# Side-chain substitutions in a minibinder against an ArsR-type protein

The site on this bacterial HTH arsR-type domain-containing protein posed a mixed chemical problem. A binder had to cover a largely helical surface of aromatic and aliphatic side chains while accommodating the charged glutamate and arginines beside it.

Target sequence: MQDPLSLTFAALADPTRRAMLAQLSKGEANVSDLAKPFLKEMSLPAVTKHLKVLEKAGLITKSKEAQWRPCKLNGDGLKDVADWMEQYRVFWEESLDRLDAYLKTVTVKEKPKGKKHGRKK

Starting minibinder, 65 residues: SRTRRSLRRLIMRVGGYSEREAERIVERIARRKGARLEEFARYLRRLARQMPYAAKFMVSVYASQ

In silico complex, binder last:
């Protein structure tokens, strides 16, 4: 089973990986900084392995701005799975609330391309 | 209840939870779904057959705070 959506759900099904996403919702971070809250429970290589799973699932990306390549949330990947779940919101409400928190941090970009502002009724 | 026991077994299978963990998860789901609990259980059972990782994710949200 190599369905991209299935890979995304498999990545999200782990509470530790969700905690890493939550950490990244506060801003992008290099691996060592991201790992700090988790080192009491796991090794740095274990954190790196989790991050690879998230990256393969399209939930995070590595920034190209610096040689260190910090991790950041991938808004497109998160939006795709949220859109799928939205079709069944009555069953997915709590899951969507969890993803919406992550999406708010990545949608704080330049103004969204919606209806033109200033247009009267 | 029969719905709660059926849901508990499904959650144990889908997520690999212990019986005690699954019971806590069922309790959380029941609180949030209320009257829709039976409808939710039917949906989750279908989801587990068609998209097992989606079912696993859905259950895991209730397993964590």
């Amino acid at each position: 089973m190599q369905d991209p959506l299935s890979l995304t759900f498999a990545a999200l099904a782990d509470p530790t990986r969700r905690a890493m996403l939550a950490q990244l919702s506060k801003g992008e971070a290099n691996v060592s900084d991201l790992a700090k809250p988790f080192l009491k429970e796991m090794s740095l290589p274990a954190v790196t392995k989790h991050l690879k799973v998230l990256e393969k699932a399209g939930l995070i990306t590595k920034s190209k701005e610096a040689q260190w390549r910090p991790c950041k949330l991938n808004g497109d990947g998160l939006k795709d799975v949220a859109d799928w779940m939205e079709q069944y919101r009555v069953f997915w409400e709590e899951s969507l609330d969890r993803l919406d928190a992550y999406l708010k941090t990545v949608t704080v970009k330049e103004k969204p391309k919606g209806k033109k502002h200033g247009r009267k009724k | 209840s029969r719905t709660r026991r059926s849901l508990r077994r499904l959650i144990m299978r889908v997520g690999g939870y212990s019986e005690r963990e699954a019971e806590r998860i069922v309790e959380r789901i029941a609180r949030r779904k209320g009257a829709r609990l039976e409808e939710f259980a039917r949906y989750l059972r279908r989801l587990a057959r068609q998209m097992p990782y989606a079912a696993k994710f859905m259950v895991s949200v209730y397993a964590s705070q």

Binding was never measured, so all structures and outcomes here are computed predictions.

In the starting model, the binder's third and fourth helices covered target Phe9, Phe91 and Trp92, while its second helix reached target Glu94. Each design made one substitution in the working design, meaning the best sequence up to that point.

## 1. K33E

Once K33E was made, the binder was predicted to grip the target far more loosely than the starting design. Lys33, in the binder's second helix, had formed a salt bridge with target Glu94 and a hydrogen bond to the backbone of target Val90. The variant could not be placed reliably. Glutamate probably forfeited both interactions and set like charges against each other, and Lys33 was retained.

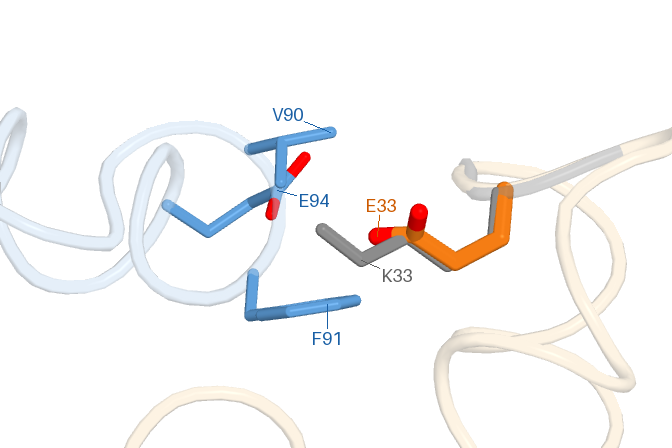
K33E laid onto the earlier pose near target Val90, Phe91 and Glu94, with the old side chain gray, the new one orange and target residues blue. In every panel, a dashed line is a polar contact in that particular model; a bond that most other predictions lack is treated as absent in the text.

## 2. P52N

Computationally, the binder carrying P52N bound much less favorably than the working design. Pro52, at the start of the binder's fourth helix, had no persistent contact with the target, so contacts did not explain why the variant lacked a dependable pose. Proline's rigid ring may have helped to set the backbone entering this helix. Pro52 stayed.

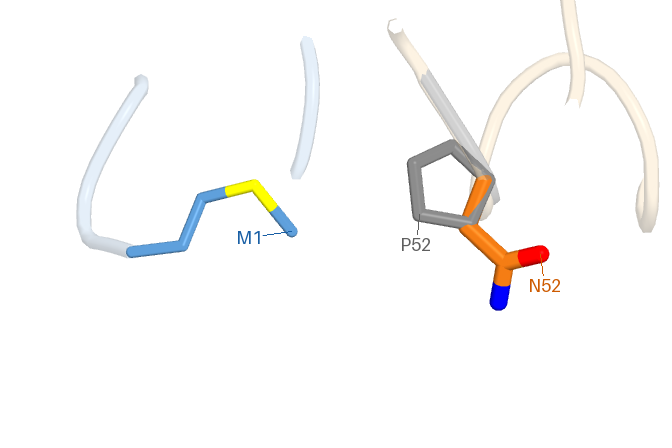
P52N laid onto the earlier pose, with target Met1.

## 3. S64N

S64N was expected to weaken the complex greatly. Ser64, near the end of the binder's fourth helix, had hydrogen-bonded to target Arg18, and with asparagine no convincing complex emerged. The neutral amide may have been a poor partner because it brought its own hydrogen-bond donor toward a group already rich in donors. The substitution was dropped.

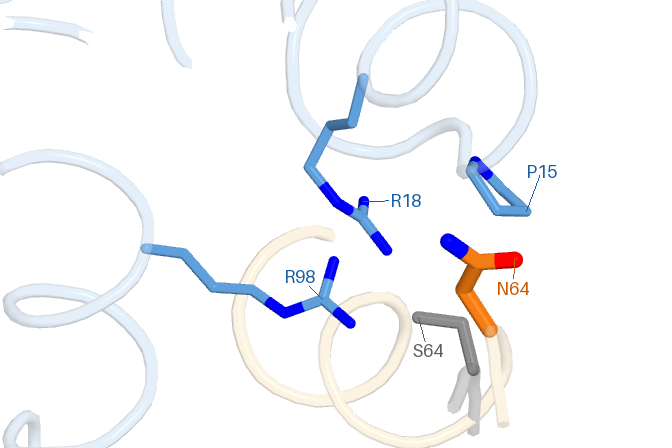
S64N with target Pro15, Arg18 and Arg98.

## 4. S64D

The S64D variant's affinity was estimated to be higher than that of the working design. In place of serine's hydrogen bond to target Arg18, aspartate formed salt bridges with target Arg18 and Arg98 and also packed against the latter. Aspartate is nearly the same size as asparagine, which pointed to negative charge as the useful feature. S64D was carried into the working design.

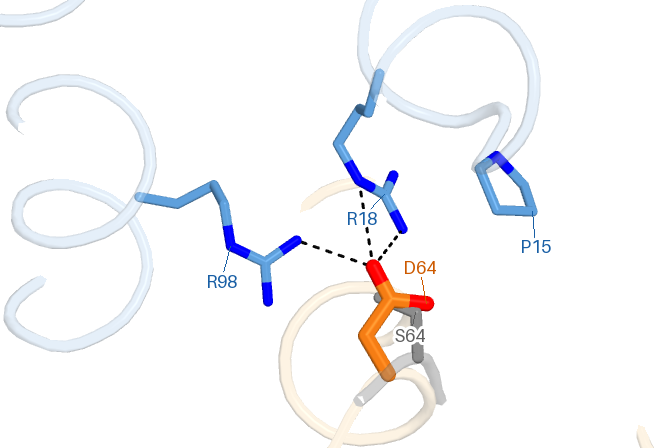
S64D with target Pro15, Arg18 and Arg98.

## 5. Y43V

Y43V, set against the working design, gave much weaker predicted binding. Tyr43, in the binder's third helix, had rested against target Phe91 and Trp92 and hydrogen-bonded to the tryptophan. The valine variant had no trustworthy placement. Its short, branched side chain offered no hydrogen bond and probably could not reach across these rings, so Tyr43 was kept.

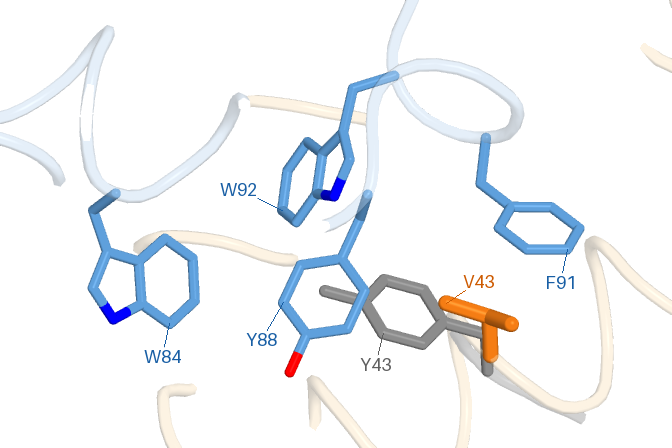
Y43V with target Trp84, Tyr88, Phe91 and Trp92.

## 6. F57M

In the F57M variant, the binder's modelled hold on the target was far weaker. Phe57, in the binder's fourth helix, had nestled among target Phe9, Leu12, Ala13, Met85, Trp92 and Ser95. With methionine, the binding geometry became uncertain. A flexible chain, although hydrophobic, presumably could not fill this mostly nonpolar pocket as a flat ring did. Phe57 remained.

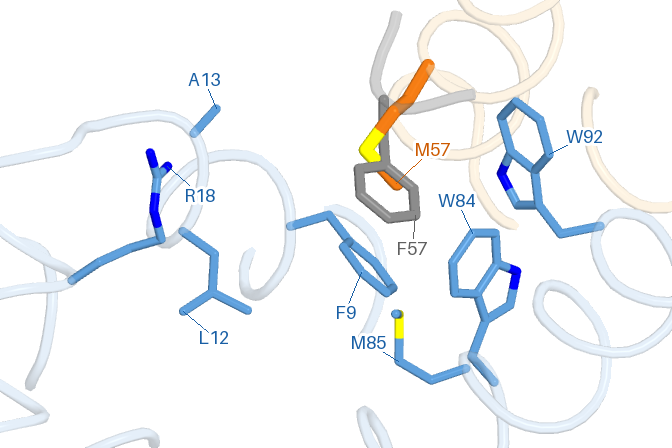
F57M with target Phe9, Leu12, Ala13, Met85 and Trp92 among the surrounding residues.

## 7. Y53D

With Y53D in place, the binder was predicted to grip more loosely than the working design. Tyr53, early in the binder's fourth helix, had lain against target Phe9 and Ala10, and aspartate touched the same residues. The cost probably came from presenting a small, charged group to nonpolar neighbors. The substitution was not adopted.

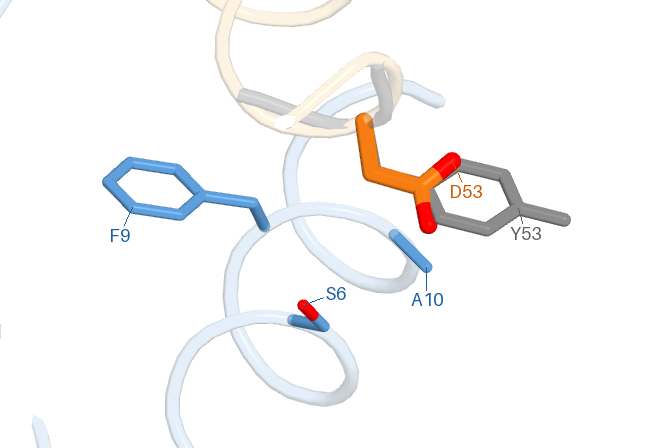
Y53D with target Ser6, Phe9 and Ala10.

## 8. F57L

The binder carrying F57L was computed to bind far less favorably than the working design. Phenylalanine had occupied the pocket bordered by target Phe9, Met85 and Trp92, whereas leucine yielded no well-defined complex. Together with the methionine result, this suggested that the pocket needed the ring's size and shape as well as its hydrophobicity. The binder kept Phe57.

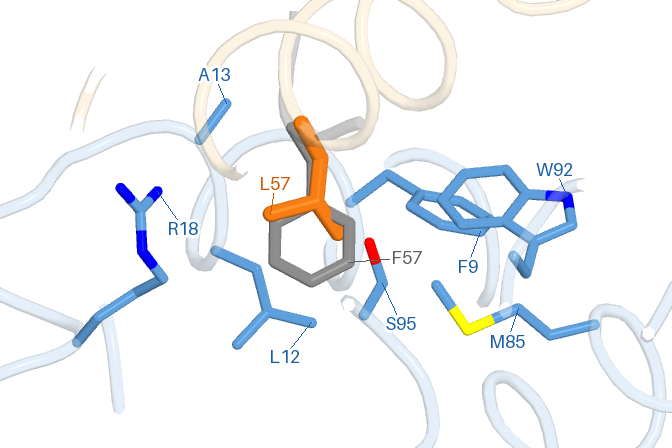
F57L with target Phe9, Leu12, Ala13, Arg18, Met85, Trp92 and Ser95.

## 9. F40L

F40L was expected to destabilize the complex severely. Phe40, in the binder's third helix, had packed against target Phe91, and the leucine variant could not be positioned with confidence. Leucine may have lost a favorable contact between rings or disturbed the binder's own helix packing. Phe40 was retained.

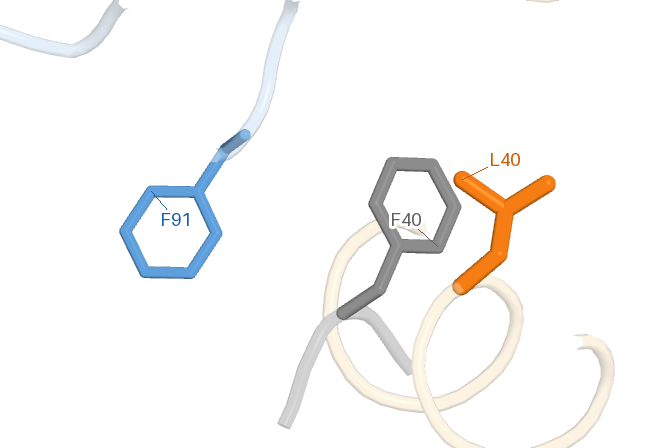
F40L with target Phe91.

## 10. Y43F

The Y43F variant's affinity was estimated to be far below that of the working design. Phenylalanine still met target Phe91 and Trp92 and also touched target Tyr88, while binder Phe57 gained a contact with target Arg18. However, the hydrogen bond to target Trp92 disappeared with the hydroxyl. The added packing apparently could not compensate for that bond, and tyrosine stayed.

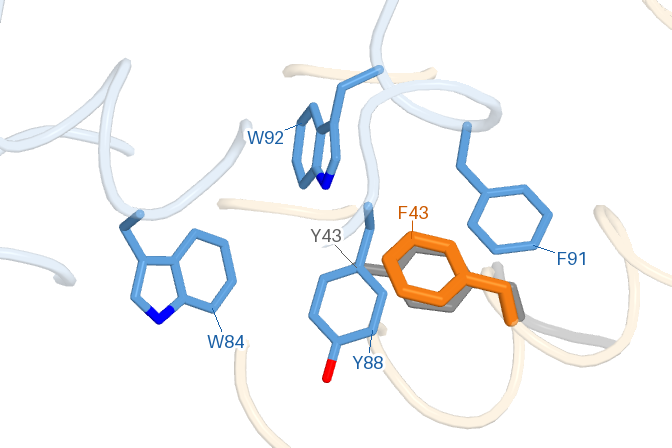
Y43F with target Trp84, Tyr88, Phe91 and Trp92.

## 11. D64E

D64E and the working design were about equivalent in predicted binding. Glutamate preserved the salt bridges to target Arg18 and Arg98 but lost aspartate's packing against Arg98, and binder Phe57 picked up a contact with target Arg18. Charge seemed to matter more than side-chain length here. With no clear gain, the working design kept Asp64.

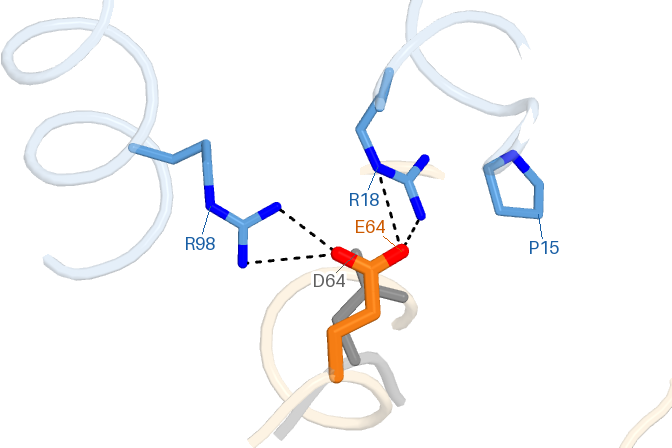
D64E with target Pro15, Arg18 and Arg98.

## 12. R32L

In the R32L variant, the binder's computed hold on the target was essentially unchanged. In the working design, Arg32 of the second helix both packed against target Glu94 and formed a salt bridge with it. Leucine kept only the packing. That bridge appeared dispensable, perhaps because binder Lys33 already paired with the same glutamate. Arg32 was left in place.

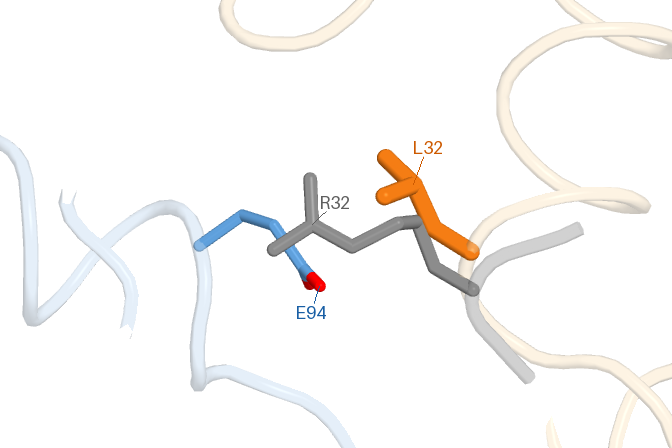
R32L with target Glu94.

## 13. Y43W

Once Y43W was made, the predicted grip was far looser than that of the working design. Tryptophan contacted target Tyr88, Phe91 and Trp92 but did not reproduce tyrosine's hydrogen bond, and binder Met58 lost its contact with target Phe91. The missing bond was again a likely cause, possibly compounded by crowding from the larger ring. The binder retained Tyr43.

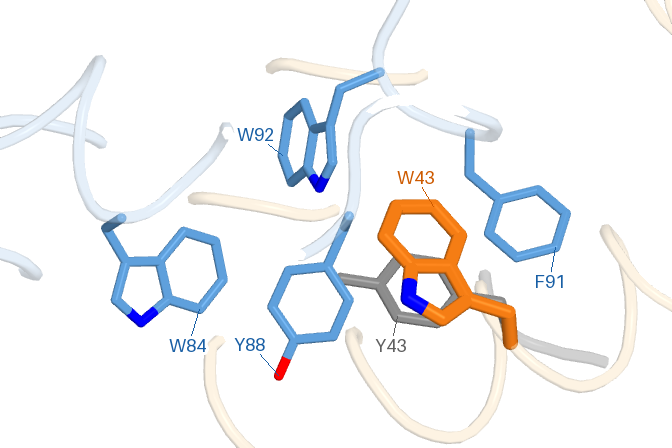
Y43W with target Trp84, Tyr88, Phe91 and Trp92.

## 14. S60M

Computationally, the binder carrying S60M bound very unfavorably compared with the working design. Ser60, in the binder's fourth helix, had hydrogen-bonded to target Arg18 through both its side chain and its backbone. No reliable arrangement was found for the variant. Methionine removed the hydroxyl, and its bulk may also have pushed the arginine away from the backbone. Ser60 stayed.

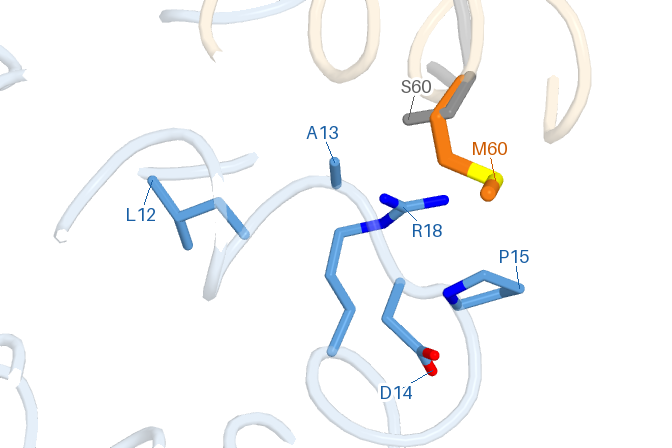
S60M laid onto the earlier pose, with target Leu12, Ala13, Asp14, Pro15 and Arg18.

## 15. A54W

A54W was expected to leave the complex much weaker. Ala54, in the binder's fourth helix, had tucked its methyl group against target Phe9 and Trp92. The variant's position on the target was unresolved, plausibly because an indole could not fit where the two surfaces came so close. The substitution was discarded.

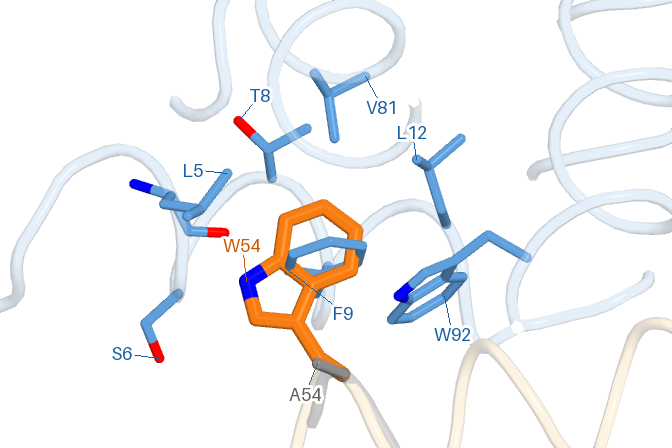
A54W laid onto the earlier pose, with target residues including Leu5, Phe9, Leu12 and Trp92.

## 16. V61I

The V61I variant's estimated affinity exceeded that of the working design. Val61, in the binder's fourth helix, had touched target Glu94 and Ser95. Isoleucine kept those contacts and extended to target Arg18 and Arg98. Its extra carbon probably filled spare room beside the arginines while preserving valine's branching next to the backbone. V61I joined S64D in the working design.

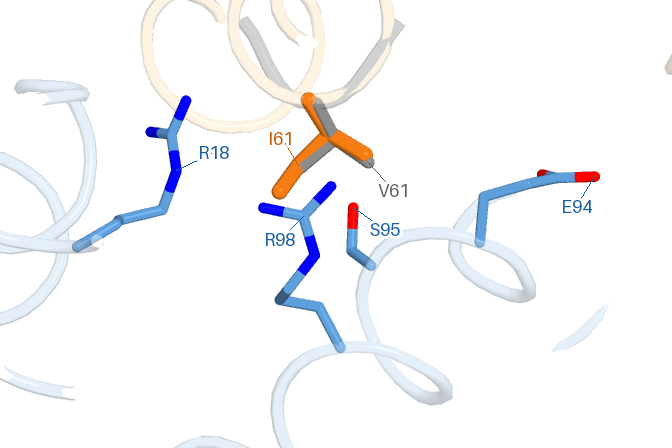
V61I with target Arg18, Glu94, Ser95 and Arg98.

## 17. I61L

I61L, compared with the updated working design, was predicted to bind far more weakly. Isoleucine had fitted against target Arg18, Glu94, Ser95 and Arg98, but its isomer gave no credible pose. Leucine branches one carbon farther out than valine or isoleucine, so shape was a likelier explanation than size. The binder kept Ile61.

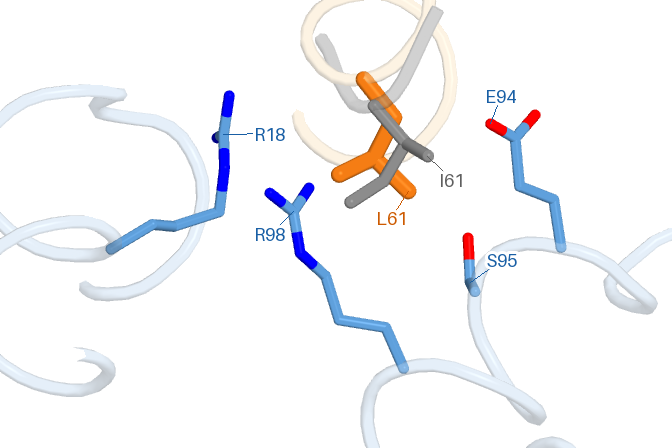
I61L with target Arg18, Glu94, Ser95 and Arg98.

## 18. Y53W

In the Y53W variant, the binder's modelled hold was much weaker. Tryptophan lay against target Phe9 and Ala10, as tyrosine had, so the contacts did not account for the loss. As with aspartate at this position, touching the same neighbors did not ensure an equally good fit. Tyr53 remained in the working design.

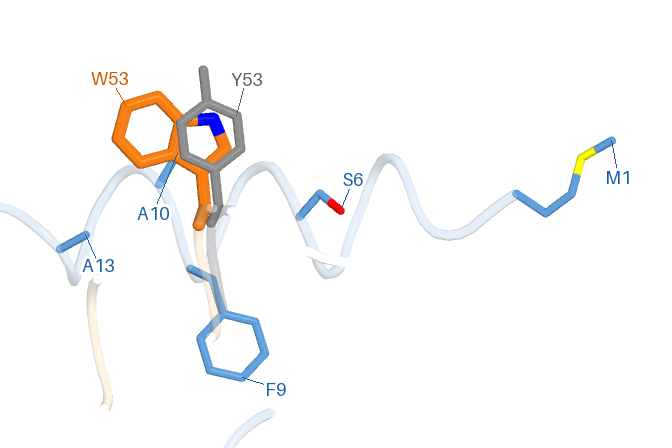
Y53W with target Met1, Ser6, Phe9, Ala10 and Ala13.

## 19. A54L

After A54L, the binder was predicted to grip far more loosely than the working design. Alanine's close fit against target Phe9 and Trp92 gave way to an uncertain placement. Leucine suits aromatic neighbors chemically, so this result, like that for tryptophan, suggested a lack of space. Alanine was kept.

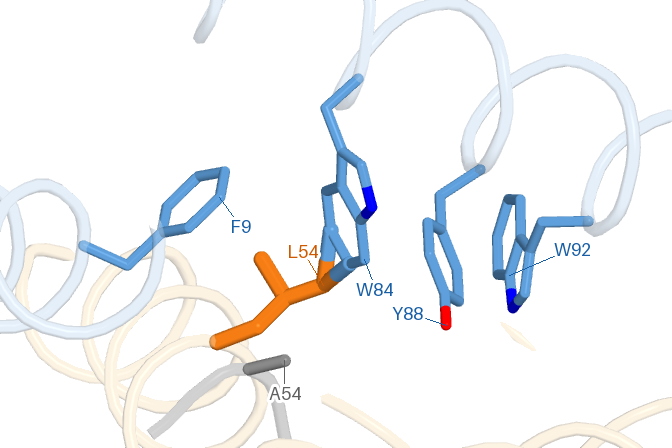
A54L with target Phe9, Trp84, Tyr88 and Trp92.

## The final design and what the target wants

The best design overall was S64D/V61I, whose predicted binding was far better than that of the starting minibinder and whose interface was modelled with confidence.

Final sequence: SRTRRSLRRLIMRVGGYSEREAERIVERIARRKGARLEEFARYLRRLARQMPYAAKFMVSIYADQ

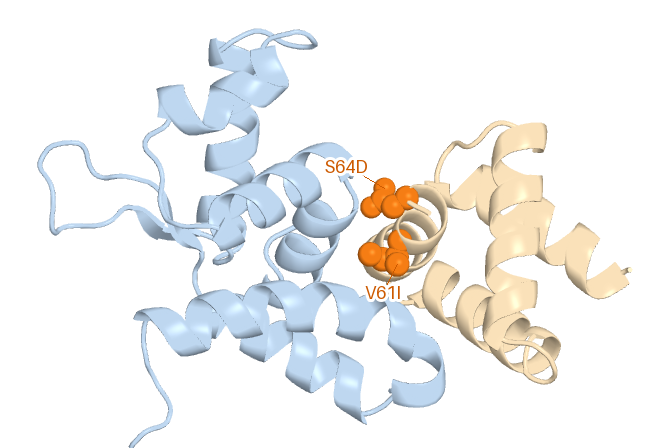
The whole final complex, with the target pale blue, the binder pale orange and the S64D/V61I side chains as orange spheres.

The predictions favored a closely fitted nonpolar core. On the binder, that meant phenylalanine at 57 in the pocket around target Phe9 and Trp92, phenylalanine at 40 against target Phe91, and a small alanine at 54. Tyrosine was preferred at 53, and also at 43, where it hydrogen-bonded to target Trp92. Position 61 favored a β-branched side chain, with isoleucine ahead of valine.

Around that core, the predictions favored complementary polar groups on the binder: lysine at 33 for target Glu94, serine at 60 for target Arg18, and either aspartate or glutamate at 64 for target Arg18 and Arg98. Binder position 32 tolerated leucine in place of arginine.

The changes to avoid in the binder, according to these models, were added bulk at 54 or 60, an acidic residue at 33 or 53, tryptophan at 43 or 53, and asparagine at 52 or 64. Even the conservative-looking F40L, Y43F, F57L and I61L carried large predicted penalties, which suggested that this site rewarded exact shape and hydrogen bonding beyond hydrophobicity alone.